Mutating a minibinder against a TNase-like domain-containing protein

The target is a TNase-like domain-containing protein from the Cyanobacteriota/Melainabacteria group, or possibly one domain of it: MKKFLIIVLTMFLNLSAFASERVQVTLSRIYDGDTIEVINEQNVKENIRLIGIDCFETKEIHRAYTQAYKNKMSIEEVTAKGVQQKKALVKLFETNNKKHLYLLRQGKDAYGRTLGIIYLGRLNINQYMLKSGNAMEYVYIKQ

The starting design is a 64-residue minibinder: LPDPSKMDPDELRAYADELLRRLRADPSFSTRNSKAGWKLVLAMKAAGLREAADEFFRRYYEGE

This is the structural model for those sequences.
Amino acid sequence: MKKFLIIVLTMFLNLSAFASERVQVTLSRIYDGDTIEVINEQNVKENIRLIGIDCFETKEIHRAYTQAYKNKMSIEEVTAKGVQQKKALVKLFETNNKKHLYLLRQGKDAYGRTLGIIYLGRLNINQYMLKSGNAMEYVYIKQ
Amino acid sequence: LPDPSKMDPDELRAYADELLRRLRADPSFSTRNSKAGWKLVLAMKAAGLREAADEFFRRYYEGE
């Protein structure tokens, strides 16, 4: 119960201290409400996890059932909400299709995705999704 | 896998034990059989077995 735990955040803080500037990117694909693919400044596809937010799963995979139970939702409600959240992100990109897209990198997750903030012009889309009710705040740790 | 919606409470508890036994034997079992586990959770709740459903959920989906 003691000891082991505890210390994952130290490495995260060190990495984020070096992420300083936005780079212009191009949207390639939207996977769901918190995950997109961009073509980066080196013309390479890069998967971006929108840091600080979480969305419901769009498919009935294992995590979707965990979300259903924890939120007292049916599995159908979870996946419908996930699709709604994805559609909100799609609409945001469609209605701002003439604005430049920028990425601010914040690190990498265990799956090799870039943890990042995306800007449409001056609009922080991570915060937009949260404040508009189209994403939930990411709960990193339960203690 | 059998349909738990037709099971009585004793059958539901026995099926929960069987799925957990399979999970202990194969750690990937619950990921490959997520829908089957969920049908059991719903059936136990419909039968009034809330505590058993919560315990099964924790062990099957959360690895407890």

The site is a mostly helical stretch of the target, with H62, Y65, T66, A68, Y69 and K70 following loop residues E60 and I61. The binder meets it with helices 3 and 4. All contacts and outcomes here are computed from predicted structures of the interface, not measured. Each design is compared with its parent, the best design up to that point.

1. Binder F57, in helix 4, rests against target T66 and Y69. What does F57I do? It is predicted to destabilize the complex greatly, and F57 stays. The mutant cannot be placed reliably on the target, so its contacts are unknown. A smaller, branched side chain probably cannot replace the ring's broad face.

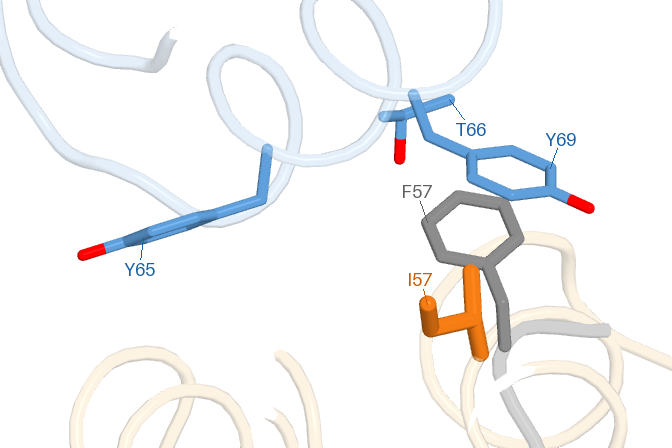
F57I beside target Y65, T66 and Y69, with the old side chain gray, the new one orange and target residues blue. Only one of the repeated predictions is pictured each time, with dashes for its possible hydrogen bonds; the text counts only contacts that most of the models share.

2. Binder Y61, in helix 4, touches target H62 and Y65, and its backbone hydrogen-bonds to H62. How does Y61F fare? It scores level with the parent and is not kept. Phenylalanine preserves those contacts, and binder T31 now meets target H62. The hydroxyl appears dispensable.

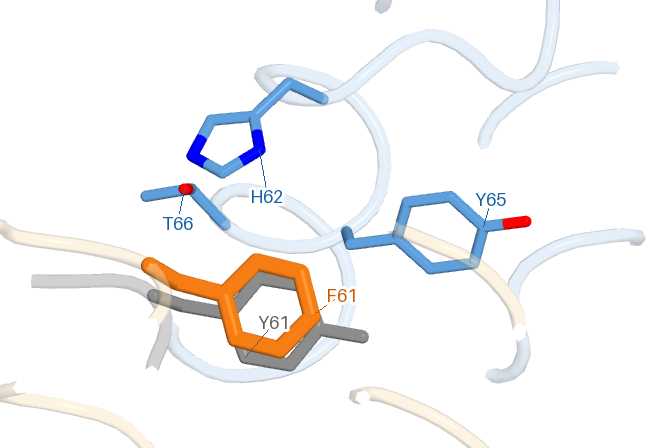
Y61F with target H62, Y65 and T66.

3. What if Y61W enlarges the same binder ring, which lies against target H62 and Y65? Predicted affinity hardly changes, so Y61 remains. Tryptophan retains the contacts and adds hydrogen bonds to the backbone and side chain of target H62. Extra bonds need not help, perhaps because they replace bonds to water.

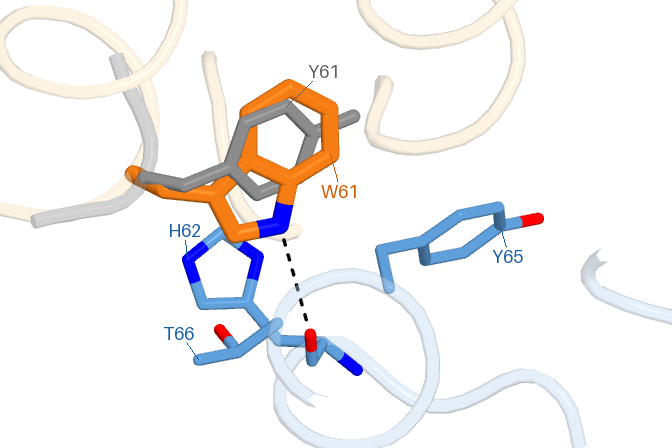
Y61W near target H62, Y65 and T66.

4. Y61N swaps that ring beside target H62 and Y65 for a small amide. What follows? The mutation is expected to reduce affinity and is dropped. No dependable binding arrangement emerges. Since phenylalanine and tryptophan both serve here, the loss of aromatic surface is the likely cause.

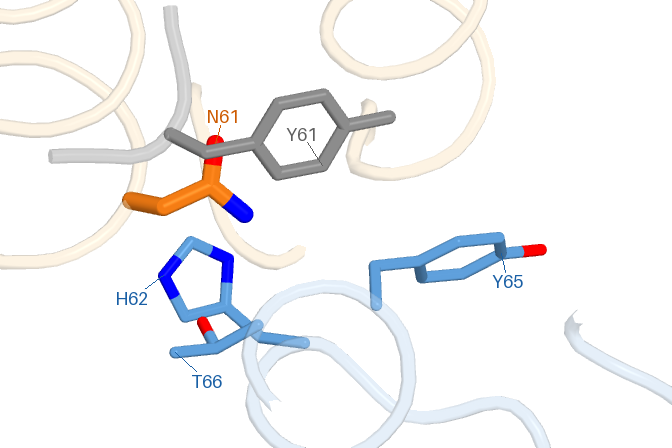
Y61N alongside target H62, Y65 and T66.

5. Binder S34, in helix 3, hydrogen-bonds to target H62 and touches Y65. What comes of S34L? It is expected to enhance affinity, and this design becomes the parent. Leucine lies against target I61, H62 and Y65. Binder S30 gains a hydrogen bond to target H62 as binder Y61 loses its own, and binder F57 reaches target Y65. Wider nonpolar contact seems to outweigh the serine's bond.

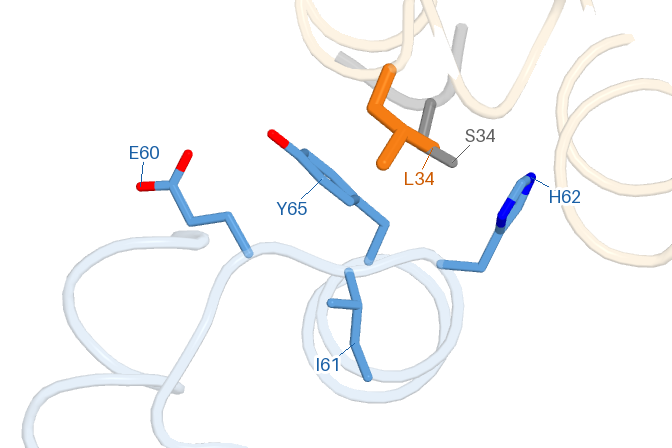
S34L among target E60, I61, H62 and Y65.

6. Binder V41, in helix 3, touches target Y69, while binder Y61 touches target Y65. How do V41F and Y61F fare together? The pair is predicted to stabilize the complex, and both are carried forward. Each position keeps its partner, and binder D54 now also presses against target Y69. Y61F was neutral earlier, which hints at a benefit from the larger ring at 41, but V41F is not tested alone.

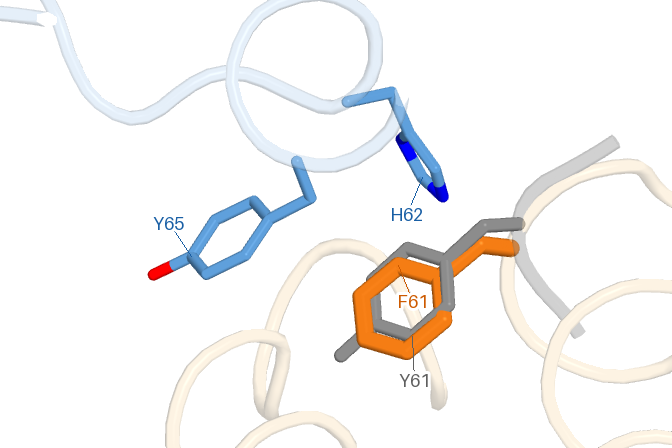
Y61F, one of the two mutations, with target H62 and Y65.

7. In helix 3, binder K35 forms a salt bridge with target E60, and binder F41 meets target Y69. What do K35Q and F41L do? The design scores far below the parent and is discarded. Glutamine only grazes target E60 and Y65, while leucine still meets Y69. Binder F57 trades target Y65 for K70, and packing against target Y69 is gained by binder K45 but lost by D54. The missing charge, the missing ring or both may be responsible.

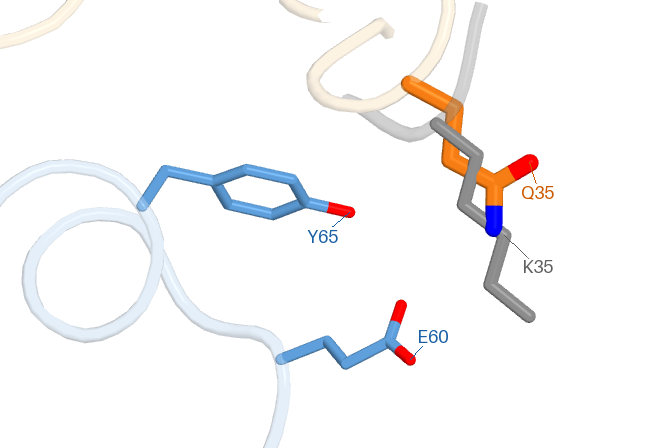
K35Q, one of the two mutations, near target E60 and Y65.

8. Binder L34 spans target I61, H62 and Y65. What is the effect of L34P? It is predicted to be damaging, so leucine stays. Proline keeps target H62 and Y65 but misses I61. Binder T31 gains contact with target H62, and binder K35 loses its salt bridge. Proline's shorter reach may explain the result, and its lack of a backbone NH could also disturb helix 3.

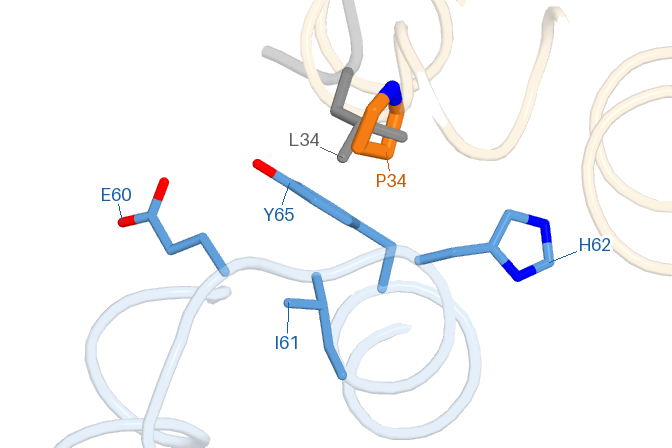
L34P with target E60, I61, H62 and Y65.

9. Binder F41 lies against target Y69, and binder E62, in helix 4, only brushes target T66 and K70 in this parent. What happens with F41Y and E62H? They are predicted to be tolerated, with no gain, and neither is kept. Tyrosine holds target Y69, histidine finds no lasting partner, and binder F57 loses target T66. Plausibly either ring suits 41 and the glutamate contributes little here, though opposing effects could cancel.

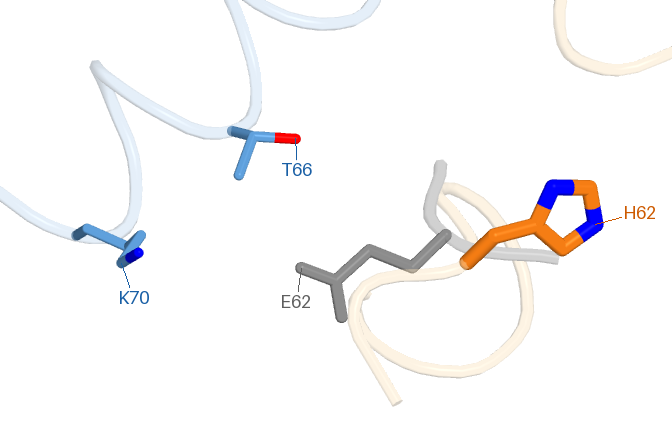
E62H, one of the two mutations, beside target T66 and K70.

10. Binder L23, in helix 1, has no regular target contact, whereas L34 touches target I61, H62 and Y65. Where do L23K and L34S leave the design? It scores below the parent, which stands. Lysine stays off the interface. Serine hydrogen-bonds to target H62 and touches Y65 but misses I61. Binder K35 also loses its salt bridge, and binder F57 loses target T66. The result fits a reversal of design 5, although L23K may contribute.

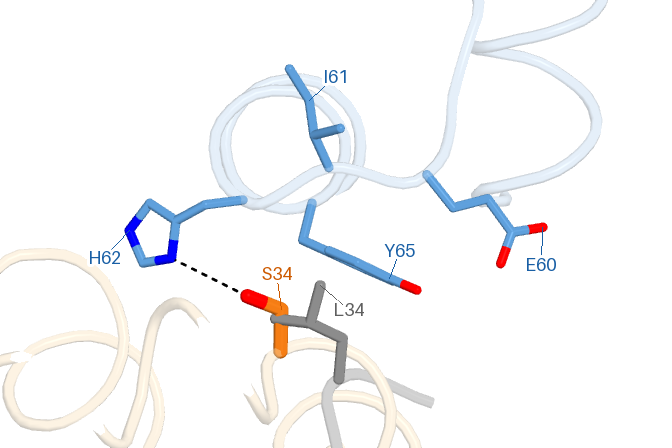
L34S, one of the two mutations, with target E60, I61, H62 and Y65.

11. What if L34S is paired with K35A, replacing both the leucine against target I61, H62 and Y65 and the lysine bridged to target E60? This combination is expected to reduce affinity and is set aside. Serine again bonds to target H62 and touches Y65, while alanine merely skims Y65. Losing the leucine could be explanation enough, so the salt bridge's worth remains unclear.

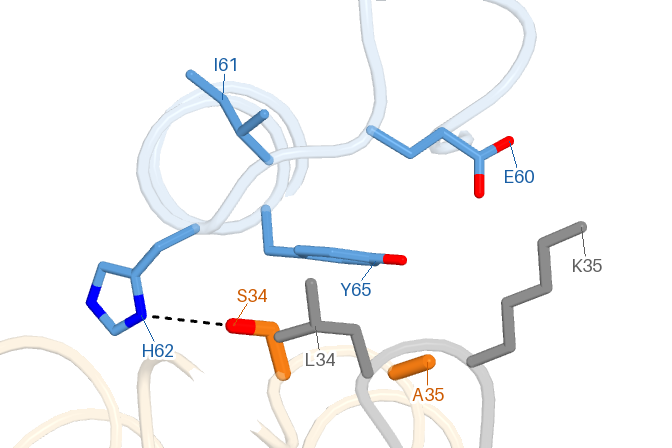
L34S and K35A near target E60, I61, H62 and Y65.

12. Binder A14, in helix 1, makes no lasting contact with the target. What does A14E change? The design scores about the same as the parent and is not adopted. Glutamate finds no target partner either, which probably explains why its charge matters little.

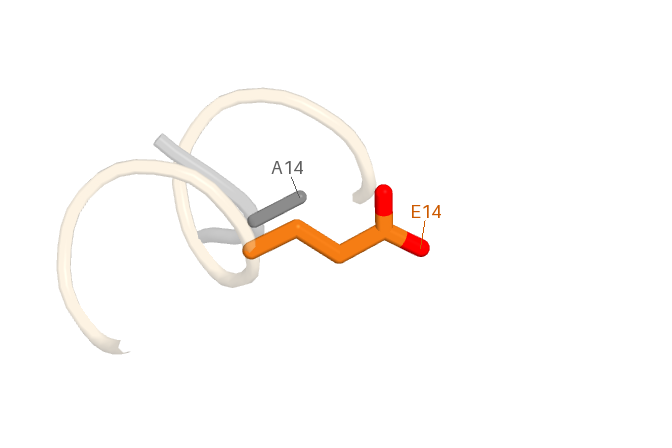
A14E, with no target residue near enough to show.

13. Binder S30, in helix 2, hydrogen-bonds to target H62. How does S30T compare? It is predicted to be advantageous and joins the parent. Threonine, which adds a methyl group, makes only glancing contact with target H62. The contacts do not explain the gain.

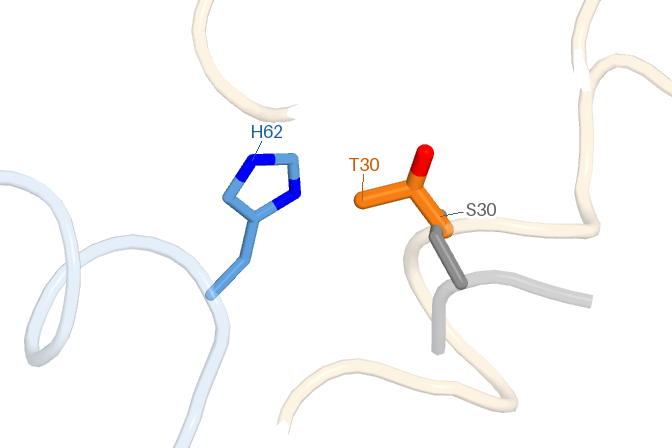
S30T beside target H62.

14. Binder F57 now touches target Y65, T66 and Y69. What results from adding a hydroxyl through F57Y? The design scores above the parent and replaces it. Tyrosine keeps target T66 and Y69 but loses Y65, and binder D54 no longer packs against target Y69. Unlike isoleucine, tyrosine preserves the ring, but these contacts do not reveal why it outdoes phenylalanine.

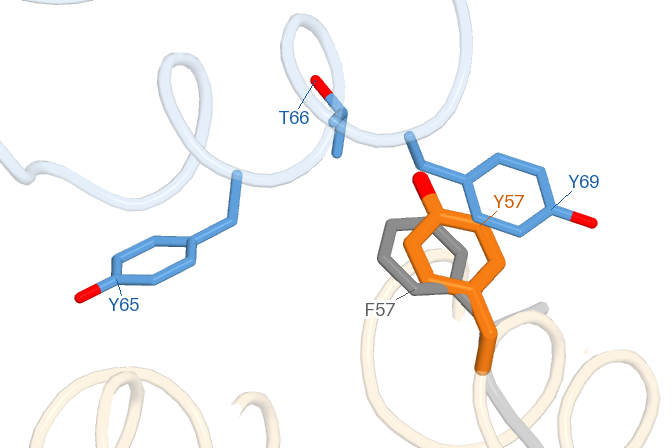
F57Y with target Y65, T66 and Y69.

15. In this parent, binder E62 forms a salt bridge with target K70. What does E62L do? It is expected to reduce affinity sharply, and E62 is retained. Leucine only brushes target T66 and cannot pair with a charge. The lost bridge is the likely cause, and E62H may have been tolerated because its parent lacked that bridge.

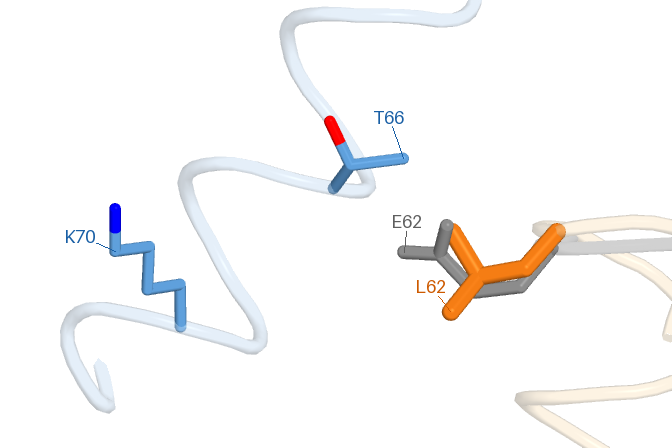
E62L near target T66 and K70.

16. What happens when A14E, at a binder position with no target partner, accompanies E62L, which replaces the glutamate bridged to target K70? Together they are predicted to destabilize the complex severely, and neither is kept. Binder E14 stays off the interface, and L62 just grazes target T66. Restoring the net charge elsewhere apparently cannot replace a well-placed ion pair.

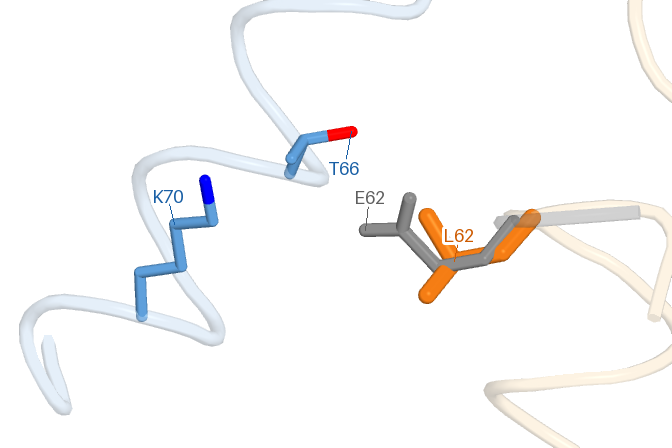
E62L, one of the two mutations, with target T66 and K70.

17. Binder L1 sits in a terminal loop without a consistent target contact. How does L1M fare? Expected affinity is essentially unchanged, and the parent stands. Methionine does not engage the target either, so the swap probably goes unfelt at the interface.

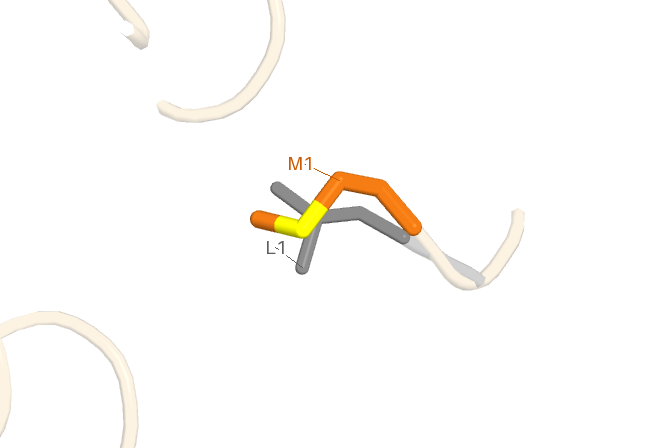
L1M, with no target residue close enough to draw.

18. Binder F61 rests on target Y65, and in this parent its backbone hydrogen-bonds to target H62. What follows from F61L? The mutation is predicted to be highly damaging, so F61 stays. Leucine keeps both contacts and reaches target Y69, but binder D54 loses its hydrogen bond to Y69. That loss may contribute, and Y61N also suggests that this position needs a ring.

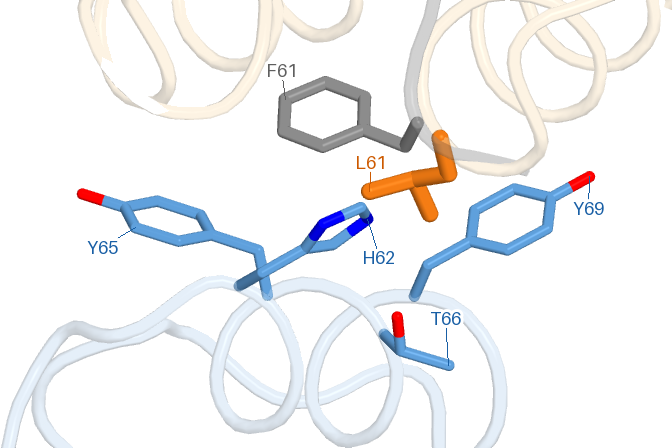
F61L among target H62, Y65, T66 and Y69.

19. Binder E55 lies in helix 4 but has no stable target contact. What does reversing its charge with E55R do? The design scores on a par with the parent and is not carried forward. Arginine also lacks a target partner, suggesting that charge matters little at this position.

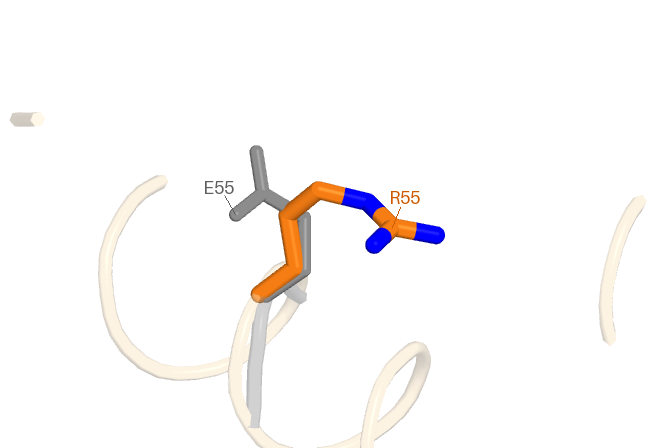
E55R, with no target residue within drawing range.

The best design overall is design 14, which carries S30T, S34L, V41F, F57Y and Y61F and scores far above the start, with a confidently predicted interface: LPDPSKMDPDELRAYADELLRRLRADPSFTTRNLKAGWKLFLAMKAAGLREAADEFYRRYFEGE

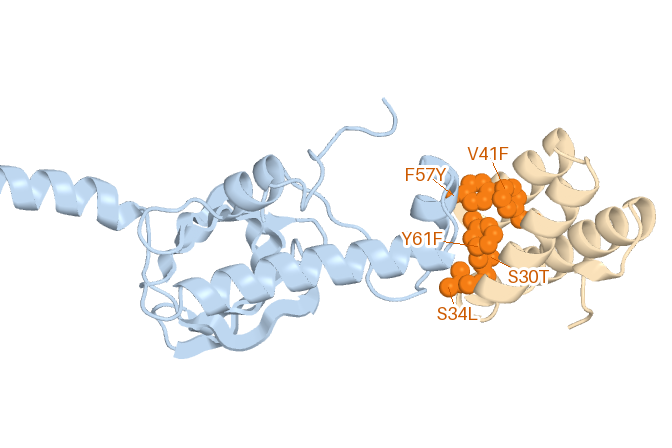
The whole final complex, with the target pale blue, the binder pale orange and the side chains that differ from the start as orange spheres.

The predictions favor a binder that covers target Y65 and Y69 with large nonpolar and aromatic side chains. In helix 3, binder L34 spans target I61, H62 and Y65, and binder F41 meets target Y69, where tyrosine may also serve. Binder W38, never varied, lies across target Y65, A68 and Y69. In helix 4, the predictions favor a ring at 57, preferably tyrosine, against target T66 and Y69, and another at 61 against target Y65.

Polar contacts complete the modelled interface. Binder E62 pairs with target K70, the backbone of binder F61 bonds to target H62, and binder D54, also never varied, bonds to target Y69. Threonine is favored at binder position 30 for unclear reasons. Both designs that replace binder K35 score lower, but each has a second mutation, and its salt bridge is absent from the final interface.

The predictions disfavor serine or proline at binder position 34, removal of the ring at 57 or 61, and leucine in place of the bridging glutamate at 62. The mutations tried at binder positions 1, 14 and 55, which do not engage the target, make little predicted difference.